The target is a DUF6894 domain-containing protein from Lichenibacterium, and the sequence used here may be just one domain of it. The binding site centers on a helical stretch, with neighboring strand and loop residues beside it. The binder is a nanobody, numbered sequentially along its chain rather than by an antibody scheme.

Target sequence: MPRYYFDIYDNENLFQDDYGIELESLYAARDQAIALLPDVARDVLPDGDHHTFKAVVKCRERRVRYVVSLTLDGAWVEPPTYAEGEPAPP

Starting nanobody: QVKLEESGGGSVQAGGSLRLSCAASGHIYEIKYMGWFRQVPGKEREGVARILTLIRRTWYADSVRDRFTISQDNAKNTVYLQMNSLKLEDTAIYYCTLRVSRDGSLFRTEDVWGQGTQVTVSS

Modelled complex:
């Protein structure tokens, strides 16, 4: 079976996959990459209002074959008040 | 249906070492995630170490970084925690946890917990 490698970016921090895994197809590797990102996010979040996780799928020759990102973008609709734990407004 | 067998706990002097093991058995299609938590009575349970089995990505709490090492033996569905340079504050009940898929689903998973093993560090 073909071998695929899954490099993970936690924002700018790279975790390089040195082991790889044999999977039936590139489509199986894509599905694995998509499923991996929520698990990585579970380890890291919450960590601010903005966070991007990216998986890069490489073949045995280390050529990039697929890229997927999972992005958190949070925003206050109305800023919290001092009574709610934010610093006093200016 | 999935059972966890924890071992390796006990008493040790400060500066010593222990190795915890957790073996999973039962109807398991795939293990996605393995880890250890600990709890001191009267305090909240805290994460100690985790490993994503697919890429062997590890995570450690700051309090144990560089002293503890998590590892896996996929052939035996077993996770290990090597605990070196043990401190009094490492005294706790240590719980093994796994996230498993019973049917090959990438997303339909469940978390399984061990019963815990006592680690006691004395001076």
């Amino acid at each position: 079976m073909p071998r695929y490698y899954f490099d993970i970016y936690d924002n700018e921090n790279l975790f390089q996959d040195d082991y790889g895994i044999e999977l039936e197809s590139l489509y199986a590797a894509r599905d694995q990459a998509i499923a991996l990102l929520p698990d990585v996010a579970r380890d890291v979040l919450p960590d601010g209002d903005h966070h991007t996780f990216k998986a890069v799928v490489k073949c045995r020759e280390r050529r990039v074959r697929y890229v997927v990102s999972l992005t958190l973008d949070g925003a206050w609709v109305e800023p919290p008040t001092y009574a709610e734990g934010e610093p006093a407004p200016p | 249906q999935v059972k966890l067998e924890e071992s390796g706990g006990g008493s040790v002097q400060a500066g010593g070492s222990l190795r915890l093991s957790c073996a999973a058995s039962g109807h398991i299609y795939e293990i996605k995630y393995m880890g250890w938590f600990r709890q001191v009575p009267g305090k909240e349970r805290e994460g100690v170490a985790r490993i994503l089995t697919l890429i062997r990505r590890t995570w450690y709490a700051d309090s144990v970084r560089d002293r503890f090492t998590i590892s896996q033996d996929n052939a035996k569905n077993t996770v290990y925690l090597q605990m070196n340079s043990l401190k009094l504050e490492d005294t706790a009940i240590y719980y093994c946890t796994l996230r498993v898929s019973r049917d090959g689903s990438l997303f339909r998973t469940e978390d399984v917990w061990g019963q815990g093993t006592q680690v006691t560090v004395s001076s």

The target's helix presents D31, Q32, I34, A35, L36, P38, D39, V40, R42, D43 and V44. Its strands add F6, I8 and F15, and its loops add D17, Y19 and I21. The starting nanobody meets this surface mainly through CDR2 and CDR3.

Each variant is made from the best design so far, called the reference, and compared with it. All structures and all gains or losses in binding are computed predictions that no experiment has confirmed.

K32->R, in CDR1, gives a better predicted binder. The lysine only grazes the target's Q32, whereas the arginine hydrogen-bonds to it and forms a salt bridge with the target's D39. The charge is the same, so the gain probably comes from the guanidinium group, which reaches farther and can donate hydrogen bonds in several directions. This variant becomes the reference.

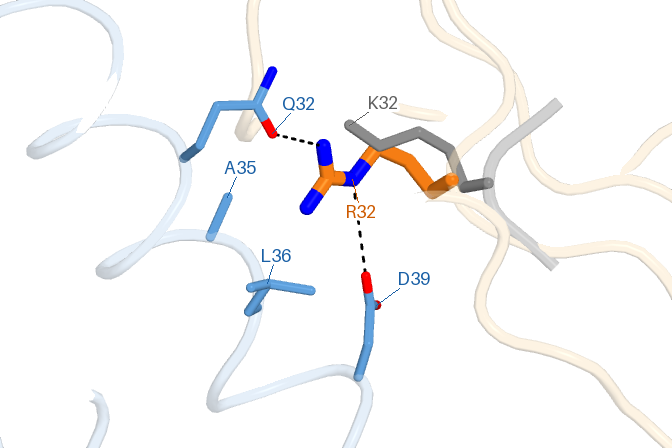
K32->R near target Q32, A35, L36 and D39, with the old side chain in gray, the new one in orange and target residues in blue. These views use one predicted model apiece and draw its polar contacts as dashes; some don't hold up in repeat predictions, and the text doesn't count them.

With R32->Y, the nanobody is a much poorer predicted binder. Tyrosine cannot reproduce the arginine's salt bridge to target D39, and its rigid ring may be ill suited to reaching target Q32. The variant cannot be placed reliably on the target, so its own contacts are unknown.

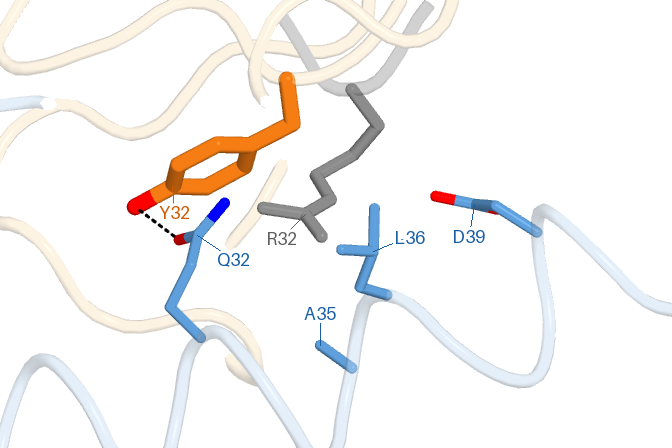
R32->Y beside target Q32, A35, L36 and D39.

W59->L, in CDR2, makes a poorer predicted binder. The tryptophan rests against target D43 and hydrogen-bonds to its backbone. Leucine is smaller and has no side-chain donor, which may explain the loss, although its modelled position is too uncertain to tell. W59 stays.

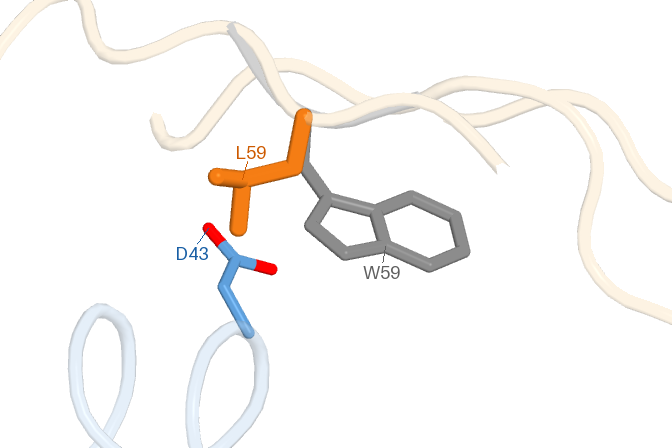
W59->L near target D43, with the variant overlaid on the earlier design's pose.

The R32->I variant is a much poorer predicted binder. A short, branched hydrocarbon offers neither the hydrogen bond to target Q32 nor the salt bridge to target D39, and no dependable binding geometry emerges. Together with the lysine and tyrosine results, this suggests that the position benefits from both reach and positive charge.

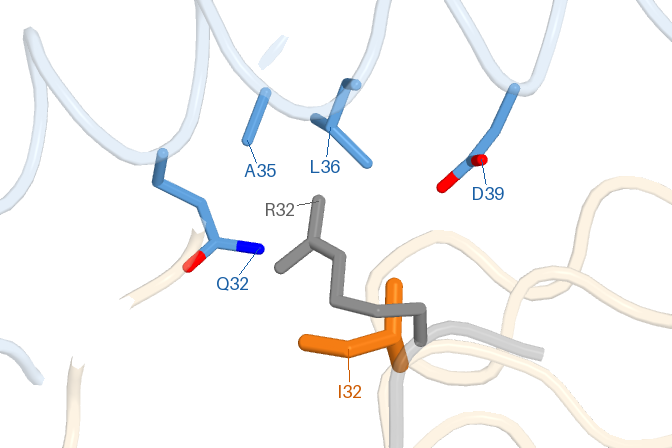
R32->I with target Q32, A35, L36 and D39.

Changing CDR2 by R57->S produces a poorer predicted binder. The arginine lies against the target's F15 and V40 and pairs with its D43. Serine gives up length and charge together, and because the modelled complex is uncertain, this variant cannot show which matters more. R57 stays for now.

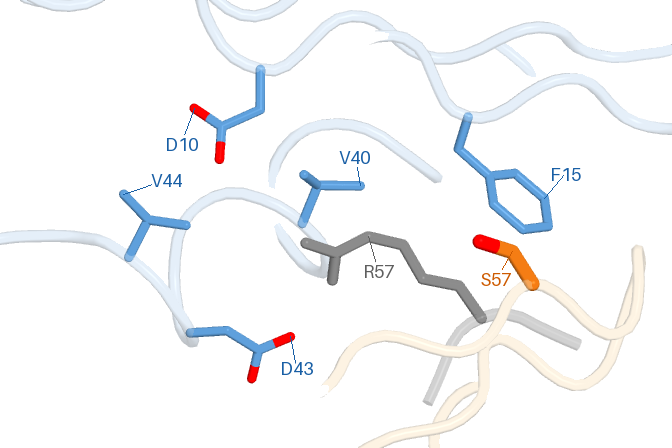
R57->S among target D10, F15, V40, D43 and V44.

I55->L, also in CDR2, yields a much poorer predicted binder. In the reference, the isoleucine sits against target F15. Leucine is just as large and similarly hydrophobic but branches one carbon farther from the backbone, so shape may be what counts. With no trustworthy placement for the variant, the contacts cannot explain so large a loss.

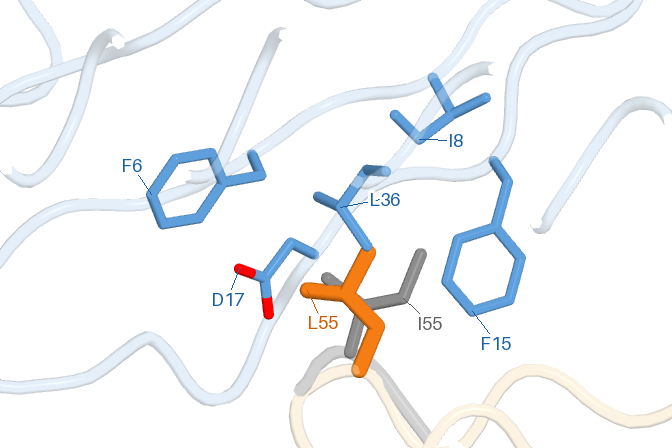
I55->L near target F6, I8, F15, D17 and L36, with the variant overlaid on the earlier design's pose.

Next door, L54->K results in a poorer predicted binder. The leucine nestles among target F6, I21, Q32 and L36, a mostly nonpolar group. Burying a charged amine there would be costly, which is a plausible reason for the loss, though the model leaves the lysine's position unresolved. L54 is kept.

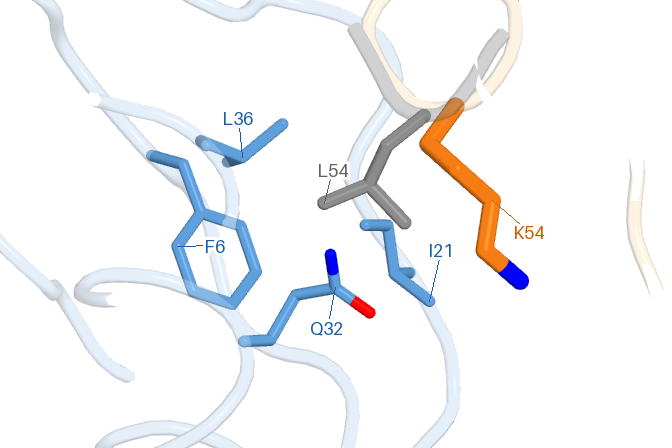
L54->K among target F6, I21, Q32 and L36.

A much poorer predicted binder comes from R50->L. This CDR2 arginine forms a salt bridge with target D43, and leucine has nothing to offer a carboxylate in its place. The variant has no well-defined docking position, consistent with the charge pair helping to anchor the nanobody.

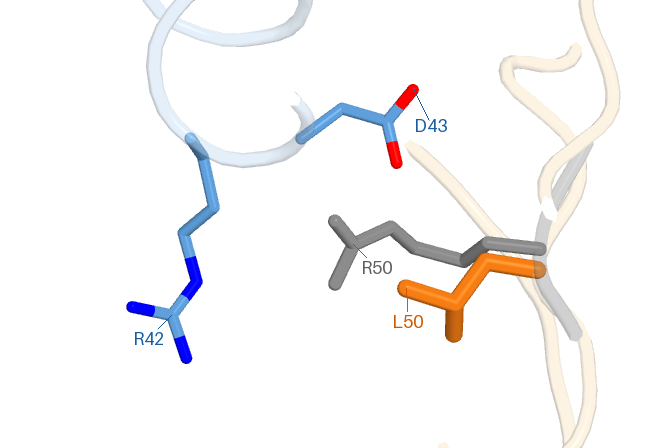
R50->L beside target R42 and D43.

R50->Y gives a much poorer predicted binder too. Tyrosine brings bulk and a hydroxyl, but it also gives up the salt bridge to target D43, and the placement is again unreliable. Both replacements remove the positive charge, which is the likeliest common cause. The reference still carries only K32->R.

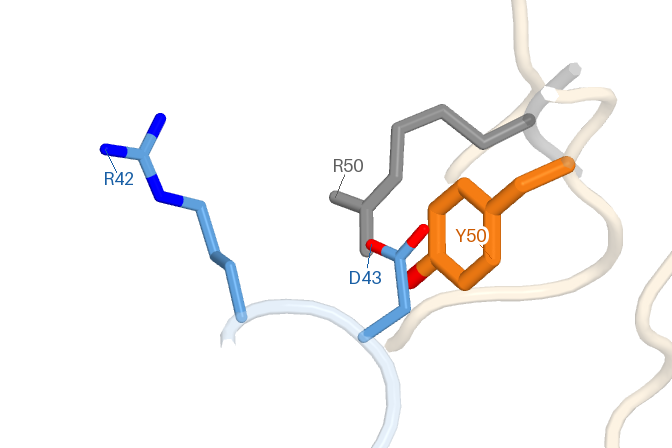
R50->Y beside target R42 and D43.

The paired changes Y33->T/R57->M make a better predicted binder. In CDR1, the tyrosine's hydrogen bond to target R42 gives way to a threonine resting on target D39. In CDR2, methionine loses the salt bridge to target D43 but keeps contact with target F15 and V40 and also reaches target I8. Elsewhere, the nanobody's R50 settles against target D43, its I55 meets target I8, and its D111 forms a salt bridge with target R42.

Neither change is tested alone, so neither can take the credit. Still, comparing methionine with serine suggests that position 57 can do without charge if it stays long enough to cover the nonpolar patch. Both changes enter the reference.

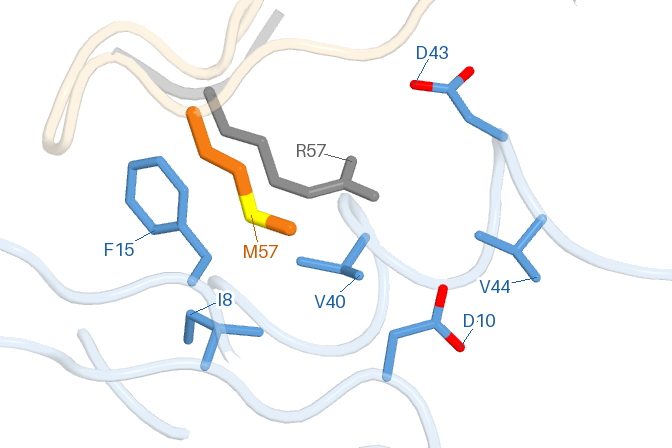
R57->M among target I8, D10, F15, V40, D43 and V44.

In CDR3, L106->K leads to a poorer predicted binder. The leucine lies along target D31, Q32 and A35, while the lysine touches only A35 and makes no salt bridge with the nearby D31. The nanobody's R32 trades its hydrogen bond to target Q32 for one to the A35 backbone and a renewed salt bridge with D39. Its W59 loses the bond to the target's D43 backbone, while its L52 gains contact with target L36. Nonpolar coverage of the helix appears more useful here than added charge, so L106 stays.

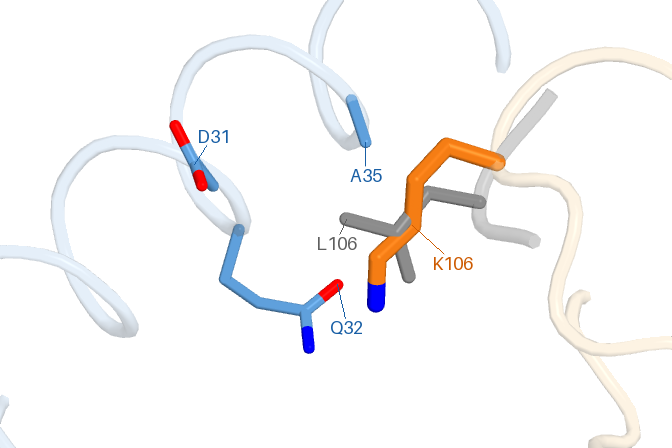
L106->K near target D31, Q32 and A35.

The nanobody with W59->V is a poorer predicted binder. Valine still touches target D43 but cannot make the tryptophan's hydrogen bond to its backbone. As with leucine, the loss could reflect the missing donor, the smaller surface or both.

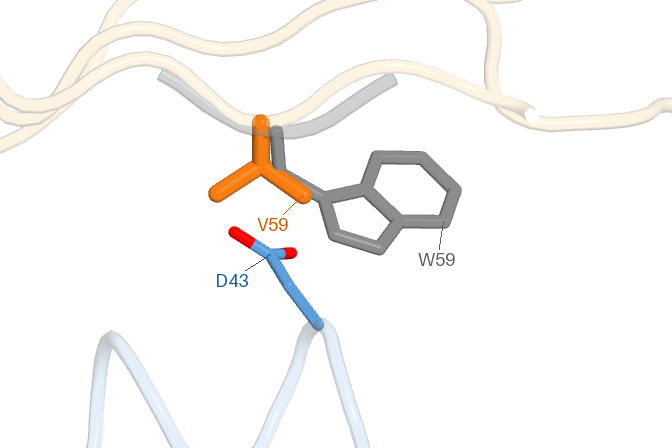
W59->V next to target D43.

Combining R32->Q/W59->Y gives a poorer predicted binder. The new glutamine loses the arginine's hydrogen bond to target Q32 and only brushes target D39. The tyrosine spreads across target V40, D43 and V44 but lacks the tryptophan's backbone bond. The nanobody's L54 also leaves target L36, and its D111 no longer pairs with target R42. Either change could be responsible, and neither is kept.

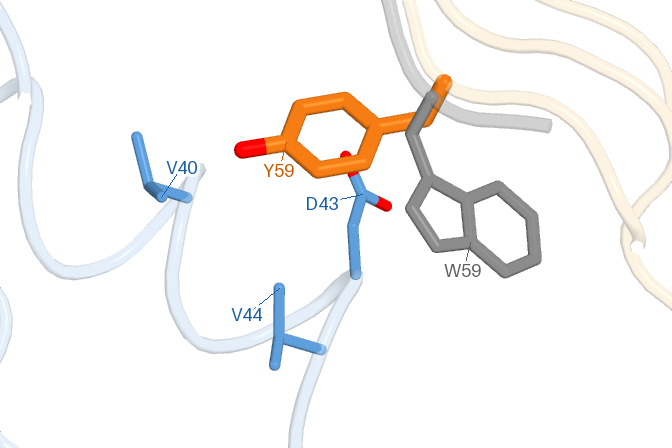
W59->Y near target V40, D43 and V44.

R56->F, in CDR2, is about as good a predicted binder as the reference. The arginine leans on target Y19, whereas the phenylalanine makes only glancing contact with target F15. Losing the charge and the Y19 contact has little net effect, so neither seems essential in this setting. R56 remains.

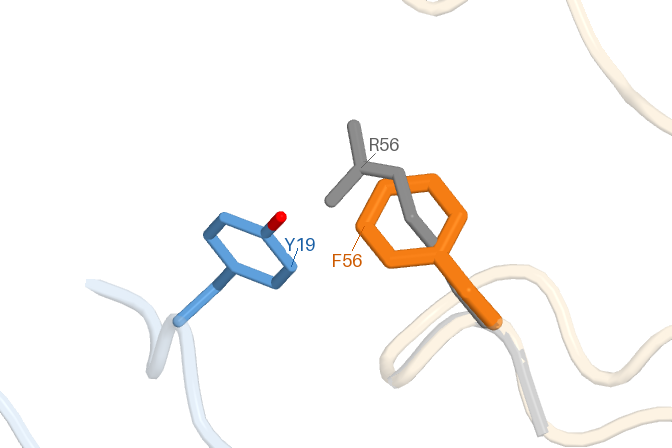
R56->F beside target Y19.

With L52->Y in CDR2, the design becomes a better predicted binder. The leucine touches target D39 and V40. Tyrosine keeps those contacts, extends to target L36 and hydrogen-bonds to target D43, so its ring and hydroxyl appear to suit a place where nonpolar and acidic residues meet.

Around it, the nanobody's R32 regains its salt bridge with target D39, and its R99 adds one with target D43. Its R50 bonds to the D43 backbone and no longer sits close to the like-charged target R42. These gains seem to outweigh the lost contacts of binder T33 with target D39 and binder L54 with target L36. The variant becomes the reference.

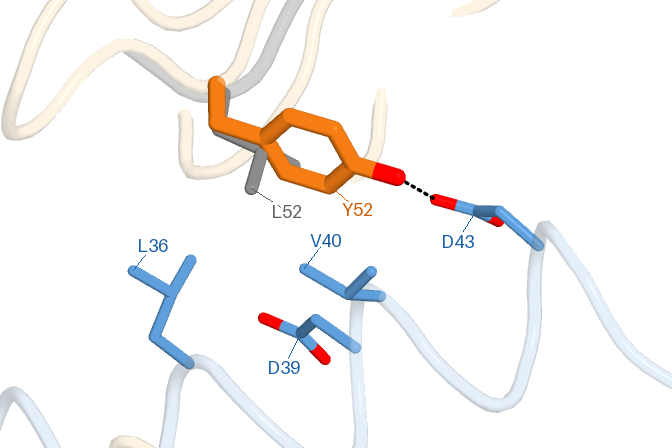
L52->Y among target L36, D39, V40 and D43.

The CDR3 pair L106->I/E110->Y is neither a better nor a poorer predicted binder. Isoleucine covers target D31, Q32 and A35 just as leucine does, and position 110 makes no consistent contact with either side chain. The nanobody's F107 picks up target D31, while its R32 loses the salt bridge to target D39. The preserved nonpolar contact fits the unchanged result, and the reference stays as it is.

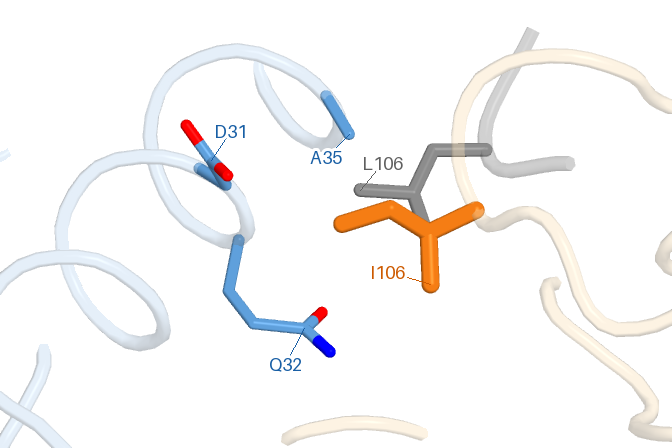
L106->I along target D31, Q32 and A35.

Y52->L/R56->Y produces a much poorer predicted binder. Returning to leucine gives up the contact with target L36 and the hydrogen bond to target D43, while the new tyrosine at 56 meets target Y19 as the arginine does. The nanobody's R32 and R99 lose their salt bridges to target D39 and D43, respectively, and its R50 loses the D43 backbone bond. Binder T33, M57 and W59 regain contacts with the helix, apparently too little to compensate. Undoing the favorable change at 52 probably contributes, but Y56 may add a cost of its own. Neither change is kept.

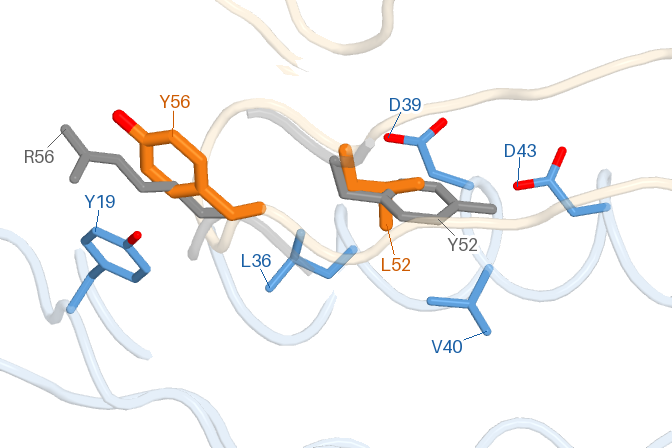
Y52->L/R56->Y with target Y19, L36, D39, V40 and D43.

The best design overall carries K32->R/Y33->T/L52->Y/R57->M. It is a much better predicted binder than the starting nanobody, and its interface is modelled with confidence.

Final nanobody: QVKLEESGGGSVQAGGSLRLSCAASGHIYEIRTMGWFRQVPGKEREGVARIYTLIRMTWYADSVRDRFTISQDNAKNTVYLQMNSLKLEDTAIYYCTLRVSRDGSLFRTEDVWGQGTQVTVSS

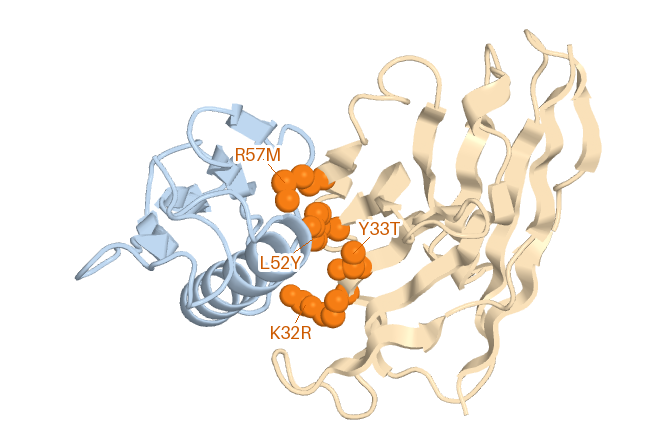
The whole final complex, with the target in pale blue, the nanobody in pale orange and side chains that differ from the start as orange spheres.

The predictions favor a binder that meets the target's helical aspartates with arginines and covers the neighboring nonpolar surface closely. Binder R32 engages target Q32 and D39, and binder R50 engages target D43. Binder R99 bridges both aspartates, though it lies near the positive target R42 and is never varied. At position 52, tyrosine is favored over leucine, covering target L36, D39 and V40 while bonding to D43.

The nonpolar surface favors binder L54 against target I21 and Q32, and binder I55 against target F6, I8, F15 and D17. A long side chain at 57 covers target I8 and F15, with methionine favored in combination with T33. Leucine or isoleucine at 106 lies along the helix, beside binder F107 on target I34 and A35.

The predictions argue against uncharged replacements at binder positions 32 and 50, lysine at 54 or 106, serine at 57, and even the modest switch to leucine at 55. They also favor tryptophan over smaller aliphatic residues at 59, although it is not among the final design's main contacts.